The binder covers a largely helical surface on a response regulator transcription factor from Bacteroidota. Hydrophobic side chains lie at the middle of this patch, with polar and charged ones around them. The binder is a 71-residue minibinder that presents its first and third helices to the target.

Target sequence: MTLRCLLVDDEPPALEIIESYVDMVDGLEVVGKCHNAIQAFGLLQSTPVDLMFLDIKMPKLLGTDFVRSLRQSPKVIFTTAYSEYAIEGYELDVVDYLLKPIPFERFLRAVSKAMNNGSSASINSPQIESISSSEIDKPSEAPTPNSFLYFRVDRKMVKVFTRDILYVESLKDYVKIVTENARPLVVKQSISSLEEMLPETHFLRIHRSFIVAVDKIAAYTPSFVDVAGQELPIGRLFHKEVGRVLKF

Starting binder: MSFQELTLEVIKTMQALSENPDDEELYQRARRLLREMRDAAKTPEQREDLRQLTEIFRRQEAERERRRRRQ

In silico complex, binder last:
């Protein structure tokens, strides 16, 4: 029996990744891709859906609030970029929670729960891995070292792990994303829009022209932060918030 | 109610209509909530959200009327 899957995420690369995983699994079929809760609701009214992959942080509505508003919902697997979200859906009967970036094995375990057919194709069966109550016992406290973003550079999407980002510098209509082990990326995007995409718990806007990875700060003063040997200025308008976060 | 809270209430009401398509009280409630959303909408994005929800509701109304004619 084939599960009809609805994919809901405001980020095109996230939809593409989940879609590619669904295409690799017999018994799954994508019946819709939506960018927000209202589109998802509209499709749910007109199309049979068995399983919904749903981003927790969507524009205007949290995924948990959306599911809570449905009297009859498909099976739900939440996706999230960070564990800092307290999963307030513990009263919701959801199948699983997937931390972005989602490894294919983790996807398979979640889907196996949704099918009620424990696929034992590997020695790490989903039932054994789902017995690990650590995921249930440690909501939102788990670090997110494997999260990533896709950036459009020319005609292709370039994958960047957030743990590899040292800092971001604004270059007028572009941002330069400086990474630990690769050449910097120059992306046509505003620094403000990139700030919204980056995890708030790991990245801090320190200047109209700079966002820094908090975990990569080697030293700081009230005037500067040091990241990978670069002194980056703290802007006057950012001094209070930076001081609050860095405790100065 | 905020626009976001009204949005959630509209979704809940229209979900209930899917389960009880002949419940006139639910249709009246959805109409009231959509009017409240119209009055609360301040941004172009909110007005687009309202437009989409209104269209979904109109389809439910049309489907109910079609069903009543066949009965």
């Amino acid at each position: 029996m084939t599960l009809r899957c609805l994919l809901v995420d405001d980020e095109p690369p996230a939809l593409e990744i989940i879609e590619s995983y669904v295409d690799m699994v017999d018994g799954l079929e994508v019946v819709g891709k939506c960018h927000n809760a209202i589109q998802a609701f509209g499709l749910l009214q007109s199309t049979p859906v068995d399983l919904m992959f749903l981003d927790i942080k969507m524009p205007k509505l949290l995924g948990t609030d959306f599911v809570r508003s449905l009297r009859q919902s498909p099976k739900v697997i939440f996706t999230t970029a960070y564990s800092e979200y307290a999963i307030e859906g513990y009263e919701l009967d959801v199948v699983d929670y997937l931390l972005k970036p989602i490894p294919f094995e983790r996807f398979l375990r979640a889907v196996s729960k949704a099918m009620n057919n424990g696929s034992s194709a590997s020695i790490n069966s989903p039932q054994i891995e789902s017995i690990s109550s650590s995921e249930i016992d440690k909501p939102s406290e788990a670090p997110t070292p494997n999260s990533f973003l896709y950036f459009r550079v020319d005609r292709k999407m370039v994958k960047v792990f957030t743990r590899d980002i040292l800092y971001v510098e604004s270059l007028k209509d572009y941002v330069k994303i400086v990474t630990e082990n690769a050449r910097p990326l120059v992306v046509k995007q505003s620094i403000s829009s990139l700030e919204e995409m980056l995890p708030e718990t790991h990245f801090l806007r320190i200047h109209r022209s700079f966002i820094v990875a908090v975990d990569k700060i080697a030293a700081y003063t009230p005037s500067f932060v040091d990241v990978a040997g670069q002194e980056l200025p703290i802007g006057r308008l950012f001094h209070k918030e930076v001081g609050r976060v860095l405790k100065f | 109610m905020s626009f976001q809270e009204l949005t959630l209430e509209v979704i809940k009401t229209m979900q209930a209509l899917s389960e009880n398509p002949d419940d006139e009280e639910l249709y009246q409630r959805a109409r009231r909530l959509l009017r409240e959303m119209r009055d609360a909408a301040k941004t172009p994005e909110q007005r687009e959200d309202l437009r989409q929800l209104t269209e979904i509701f109109r389809r439910q109304e049309a489907e109910r009327e079609r069903r009543r004619r066949r009965q």

All structures and outcomes here come from a prediction model rather than from measurement, and real binding may differ.

## Candidate 1: position 16

With aspartate in place of the binder's Ala16, predicted binding appears unaffected. Alanine in helix 1 rests against the target's Arg71, and aspartate adds a salt bridge to it. However, binder Gln15 and Glu19 stop packing on that arginine and pick up other contacts, so the exchange may simply even out. Alanine stays.

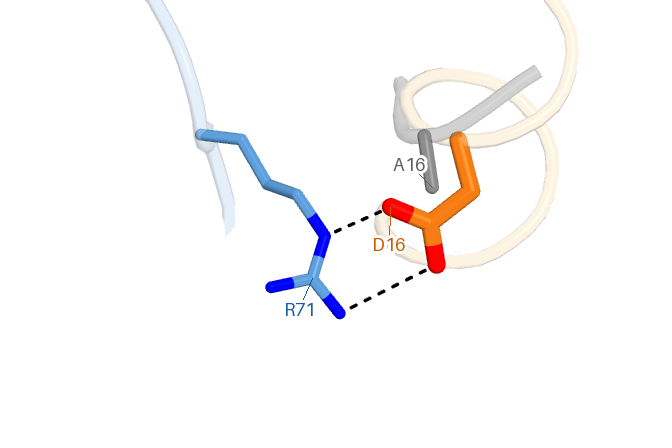
Aspartate in place of Ala16 beside target Arg71, with the old side chain gray, the new one orange and target residues blue. Here and below, any dashes link polar atoms that lie close in one sampled model; some don't hold up in repeat predictions, and the text doesn't count them.

## Candidate 2: positions 11 and 14

In this binder, glutamate in place of Ile11 and leucine in place of Met14 sharply reduce predicted binding. Both original helix 1 residues lie against target Phe41, and Ile11 also meets Phe66. The variant has no reliable bound arrangement. Burying a charge against aromatic rings is a plausible cause, though either swap could contribute. Both are dropped.

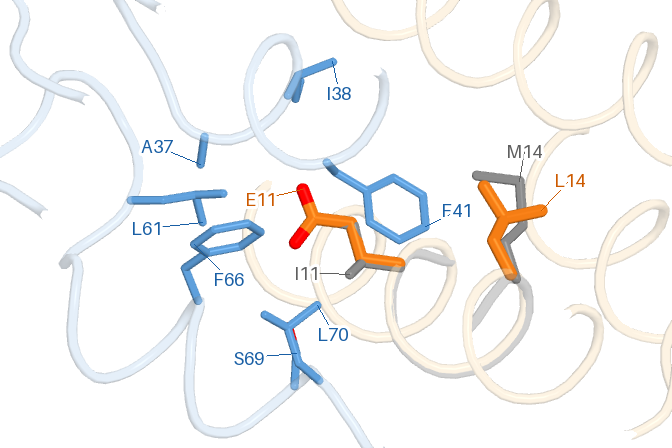
Glutamate in place of Ile11 and leucine in place of Met14, overlaid on the earlier pose near target Phe41 and Phe66.

## Candidate 3: position 12

With arginine in place of Lys12, the modelled complex is about equally stable. The binder's lysine lies against target Ser69, while arginine only grazes Arg68, Ser69 and Arg71. One long positive side chain seems to serve about as well as another, and lysine remains.

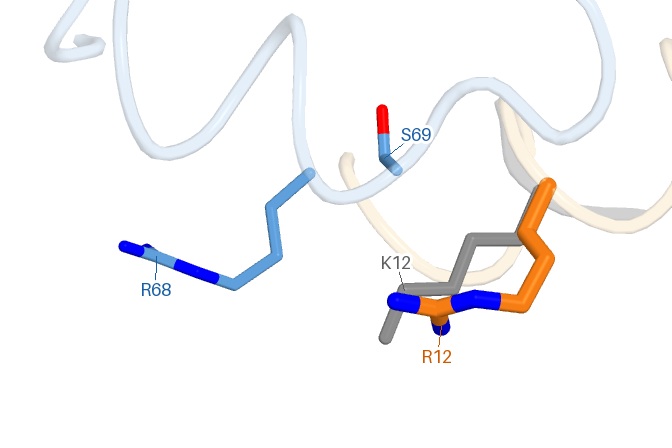
Arginine in place of Lys12, near target Arg68 and Ser69.

## Candidate 4: positions 14 and 53

Per the model, tyrosine in place of Met14 and asparagine in place of Leu53 probably impair recognition severely. Met14 covers target Phe41, and Leu53 in helix 3 covers Ile38. The variant cannot be placed with confidence. A rigid ring may crowd the first site, or a polar amide may poorly cover the second. Neither is kept.

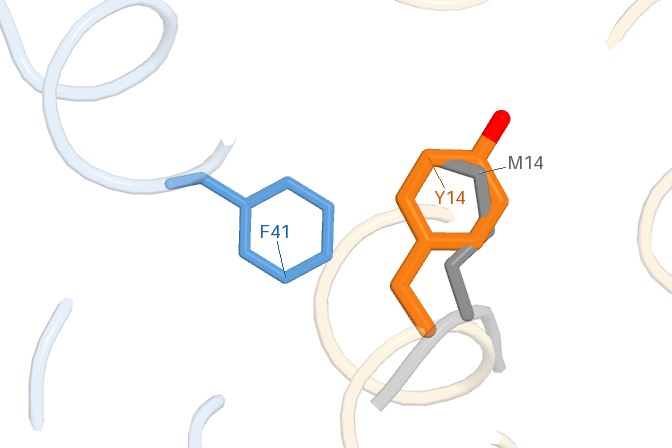
Tyrosine in place of Met14, overlaid on the earlier pose at target Phe41.

## Candidate 5: position 4

Glutamate in place of Gln4 leaves predicted affinity essentially flat. Glutamine, early in binder helix 1, leans on target Leu61. Glutamate only brushes Leu61 and Lys60 and forms no salt bridge, which may be why its charge brings nothing. Glutamine stays.

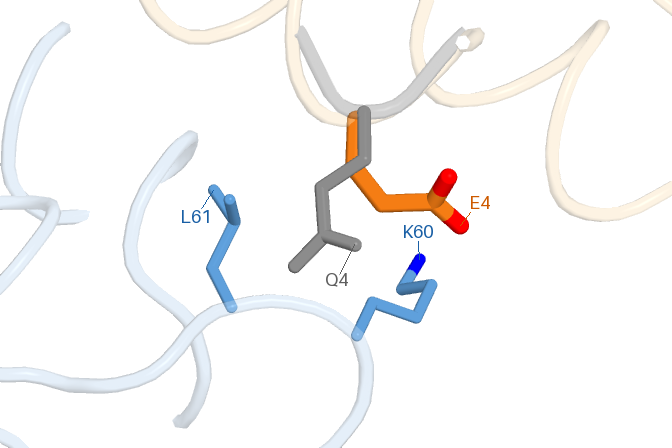
Glutamate in place of Gln4, near target Lys60 and Leu61.

## Candidate 6: position 40

If the binder takes glutamine in place of Ala40, its complex is expected to form about as readily. Neither side chain at this helix 2 position makes lasting contact with the target, which fits the result. Alanine is retained.

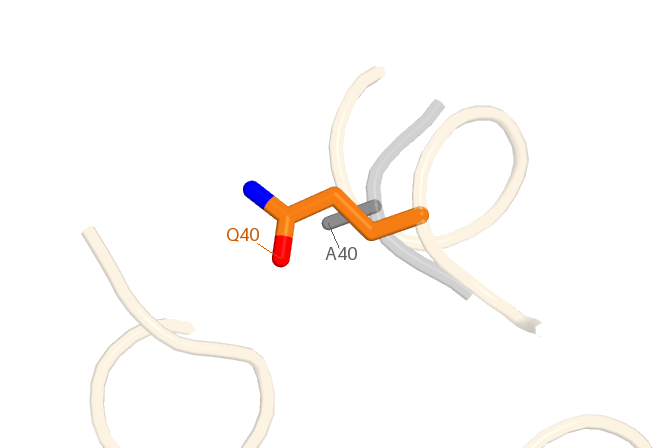
Glutamine in place of Ala40, with no target residue close enough to draw.

## Candidate 7: position 56

With valine in place of Ile56, predicted binding appears diminished. Isoleucine in binder helix 3 lies over target Phe41 and Gly42, where the glycine leaves room for a close approach. Valine, one carbon smaller, touches Gln45 instead. Binder Leu53 now reaches Phe41, but apparently does not make up for the lost packing. Isoleucine stays.

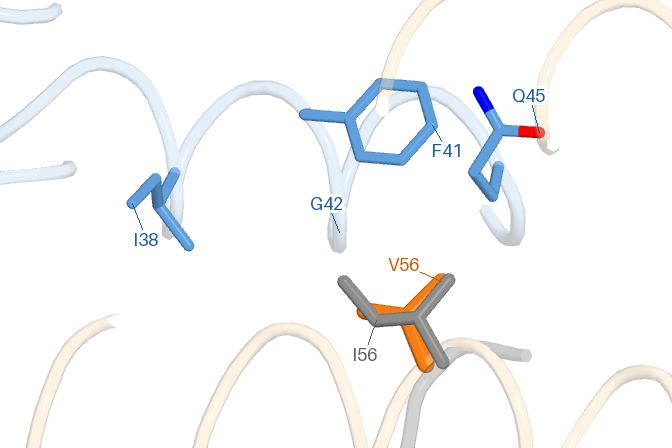
Valine in place of Ile56, near target Phe41, Gly42 and Gln45.

## Candidate 8: positions 11 and 49

Serine in place of Ile11 and tryptophan in place of Asp49 greatly reduce predicted binding, leaving no dependable pose. Serine is presumably too small and polar to cover target Phe41 and Phe66. Asp49, in helix 3, touches target Ile38 and forms a salt bridge with Lys60 that tryptophan cannot make. Either loss could matter, and both swaps are discarded.

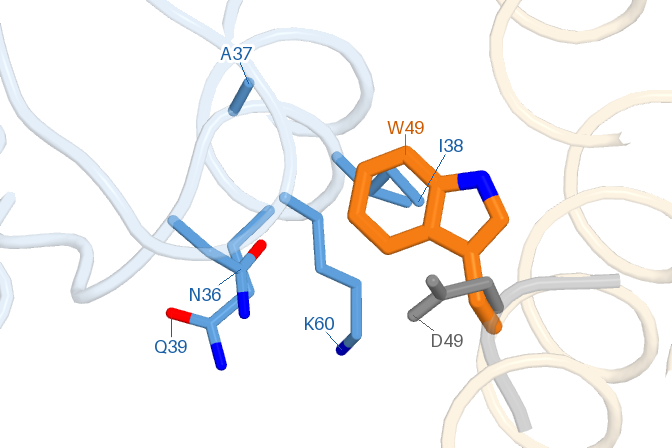
Tryptophan in place of Asp49, overlaid on the earlier pose near target Ile38 and Lys60.

## Candidate 9: positions 7 and 8

With isoleucine in place of Thr7 and tyrosine in place of Leu8, the modelled complex is more stable. Isoleucine keeps threonine's contact with target Ile38 and adds Lys60. Tyrosine keeps leucine's contacts with target Leu61 and Asp65 and extends to Arg68 and Ser69. Broader packing by helix 1 probably outweighs the hydrogen bonds lost from binder Gln15 and Ser18, although neither swap can be credited alone. This becomes the best design so far.

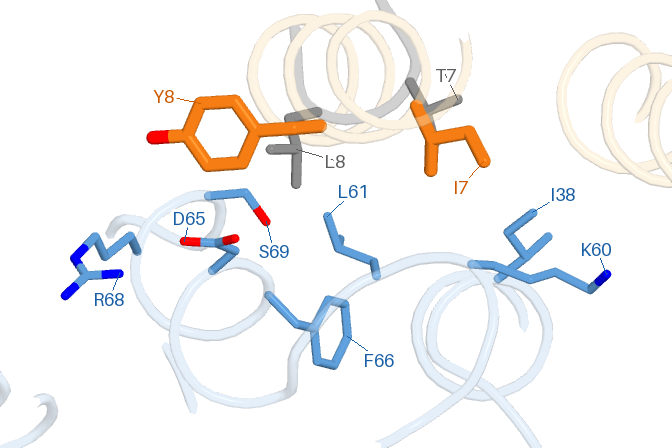
Isoleucine in place of Thr7 and tyrosine in place of Leu8, near target Ile38, Lys60, Leu61, Asp65, Arg68 and Ser69.

## Candidate 10: positions 14 and 45

Per the model, histidine in place of Met14 and lysine in place of the binder's Glu45 probably do great harm to recognition. No trustworthy pose emerges. Histidine puts a polar ring where methionine covers target Phe41. Glu45, in helix 3, lightly touches target Lys60, which a lysine might repel. The effects cannot be separated, and neither swap is kept.

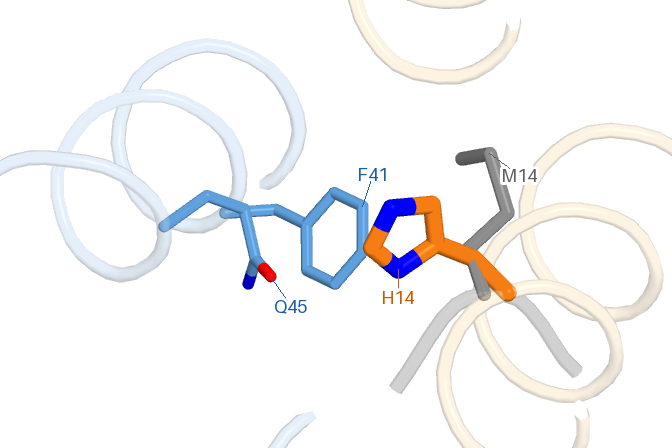
Histidine in place of Met14, near target Phe41 and Gln45.

## Candidate 11: position 12

Methionine in place of Lys12 sends predicted affinity down. Both side chains rest on target Ser69, so the contacts do not explain the decline. A long nonpolar group may suit this polar edge less well than lysine or arginine. The swap is dropped.

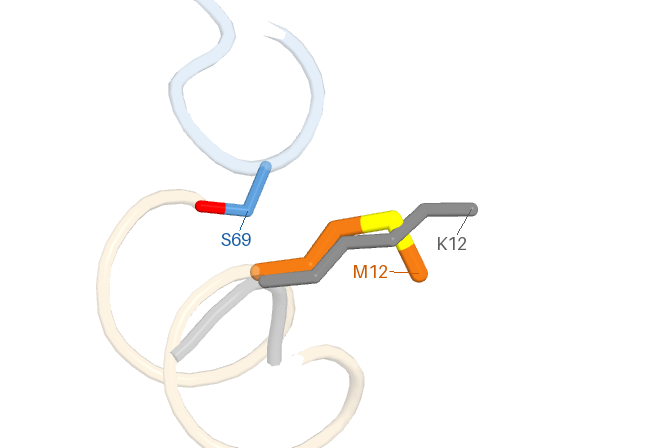
Methionine in place of Lys12, beside target Ser69.

## Candidate 12: positions 4 and 8

If the binder takes arginine in place of Gln4 and leucine in place of Tyr8, its complex is expected to form about as readily. Gln4 at this stage lies against target Lys60, whereas arginine hydrogen-bonds to that residue's backbone and touches Leu61. Leucine keeps target Leu61 and Asp65 but gives up Arg68 and Ser69. The swaps may offset each other, or tyrosine may matter little. Gln4 and Tyr8 remain.

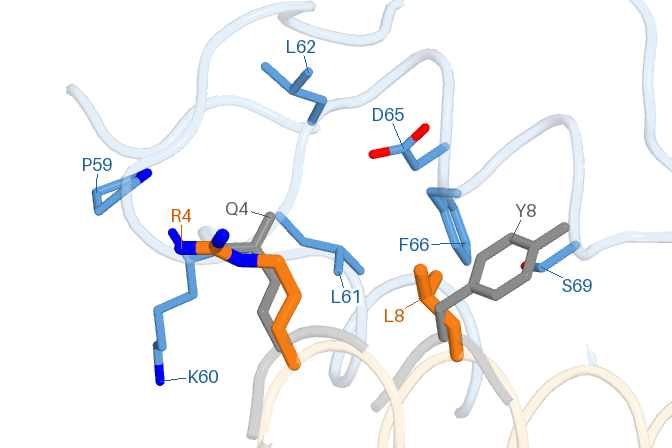
Arginine in place of Gln4 and leucine in place of Tyr8, near target Lys60, Leu61, Asp65 and Ser69.

## Candidate 13: positions 7 and 56

With valine in place of Ile7 and proline in place of Ile56, predicted binding appears greatly diminished, and the pose is uncertain. Valine shortens the side chain that meets target Ile38 and Lys60. Proline removes the isoleucine over target Phe41 and Gly42 and, lacking a backbone NH, may distort helix 3. Proline is the likelier cause, but is not tested alone. Both isoleucines stay.

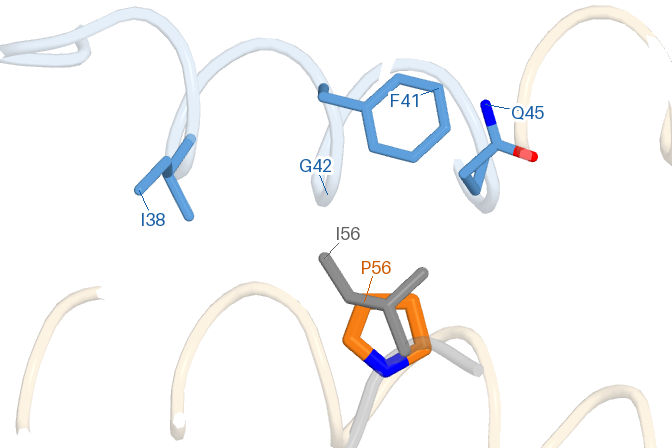
Proline in place of Ile56, overlaid on the earlier pose near target Phe41 and Gly42.

## Candidate 14: position 12

In this binder, serine in place of Lys12 boosts predicted binding. Serine keeps the contact with target Ser69, and binder Gln15 gains a hydrogen bond to the backbone of target Leu70. Given the results for arginine and methionine, a small polar residue may let the helix settle better here than a long one. This is now the best design so far.

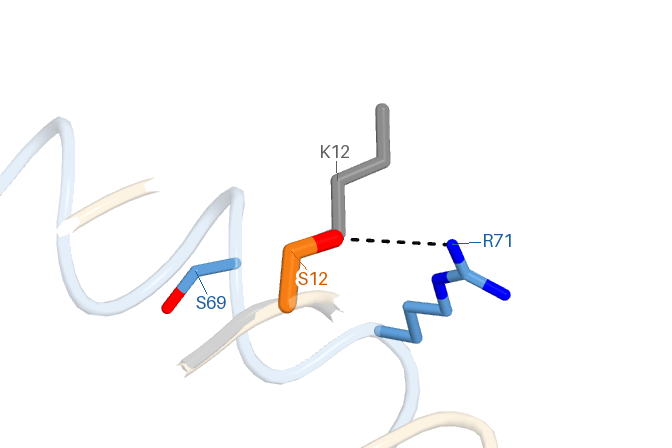
Serine in place of Lys12, near target Ser69 and Arg71.

## Candidate 15: positions 15 and 50

With serine in place of Gln15 and alanine in place of Leu50, the modelled complex is more stable. Like glutamine, serine touches target Leu70, but its hydrogen bond goes to the backbone of Arg71 rather than Leu70. Binder Ser18 and Gln60 gain hydrogen bonds to target Gln45, and Glu19 gains one to Gln72. The shorter side chain may allow a closer fit. Position 50, in helix 3, has no lasting target contact either way, though an indirect effect is possible. Both swaps enter the best design so far.

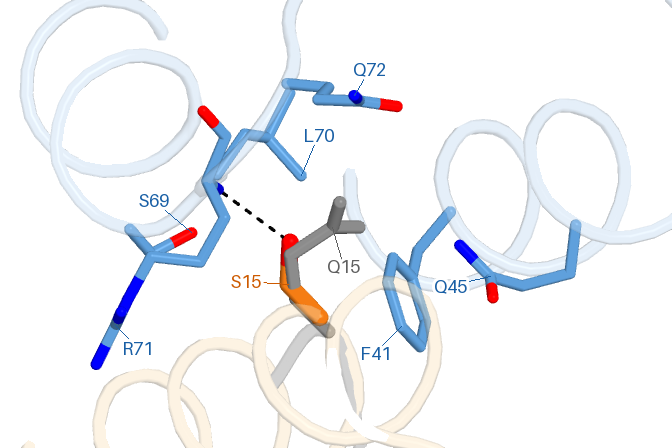
Serine in place of Gln15, near target Gln45, Leu70, Arg71 and Gln72.

## Candidate 16: positions 7 and 14

Per the model, tryptophan in place of Ile7 and valine in place of Met14 probably impair recognition severely. Tryptophan keeps target Ile38, loses Lys60 and adds Ala37, Leu61 and Phe66, while valine still meets Phe41. Elsewhere, binder Ile11 loses Phe66, Ser12 loses Ser69 and Asp49 no longer packs against Lys60. The bulky ring may displace its neighbours, or valine may cover Phe41 less fully. Neither is kept.

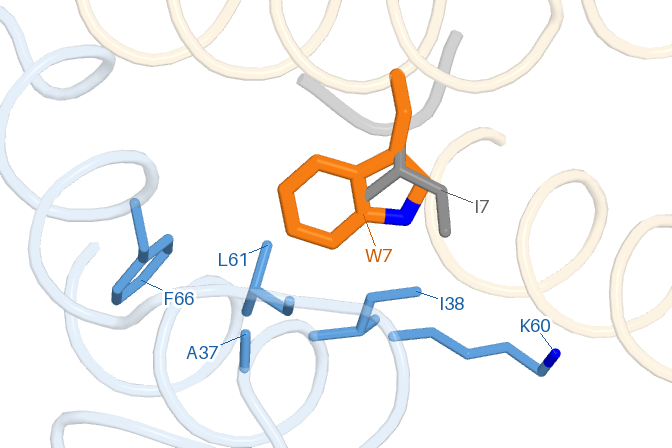
Tryptophan in place of Ile7, near target Ala37, Ile38, Lys60, Leu61 and Phe66.

## The resulting design

Candidate 15 is the best overall, with a confidently modelled interface and far better predicted binding than the starting binder. It carries Ile7, Tyr8, Ser12, Ser15 and Ala50.

Final binder: MSFQELIYEVISTMSALSENPDDEELYQRARRLLREMRDAAKTPEQREDARQLTEIFRRQEAERERRRRRQ

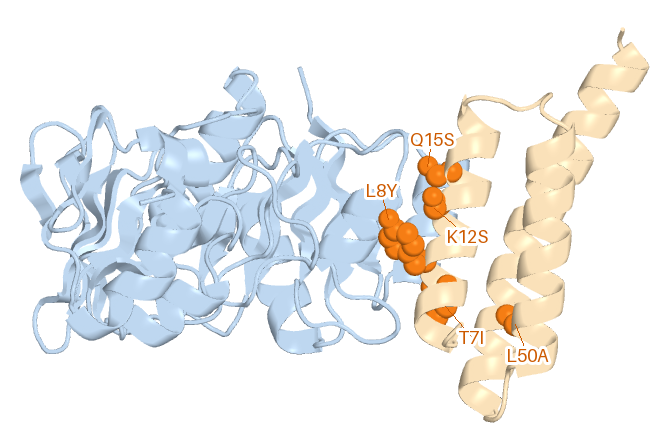
The final complex, with the target pale blue, the binder pale orange and side chains that differ from the start as orange spheres.

The predictions favor aliphatic side chains over the target's hydrophobic centre: binder Ile7 and Leu53 on Ile38, Ile11 on Phe41 and Phe66, Met14 on Phe41, and Ile56 over Phe41 and Gly42. Tyrosine at binder position 8 covers target Leu61 and Asp65, though leucine serves comparably when paired with Arg4.

Around the rim, they favor small polar residues at binder positions 12 and 15, facing target Ser69 to Arg71. In the final model, binder Glu45 and Asp49 form salt bridges with target Lys60, Ser18 and Gln60 hydrogen-bond to Gln45, and Glu19 hydrogen-bonds to Gln72. Binder positions 4, 16 and 40 tolerate the swaps tried.

The predictions argue most directly against valine at 56 and methionine at 12. They also discourage polar residues at 11 or 53, replacing Met14, losing the acids near target Lys60, tryptophan at 7 and proline in helix 3, although each of those warnings rests on paired swaps.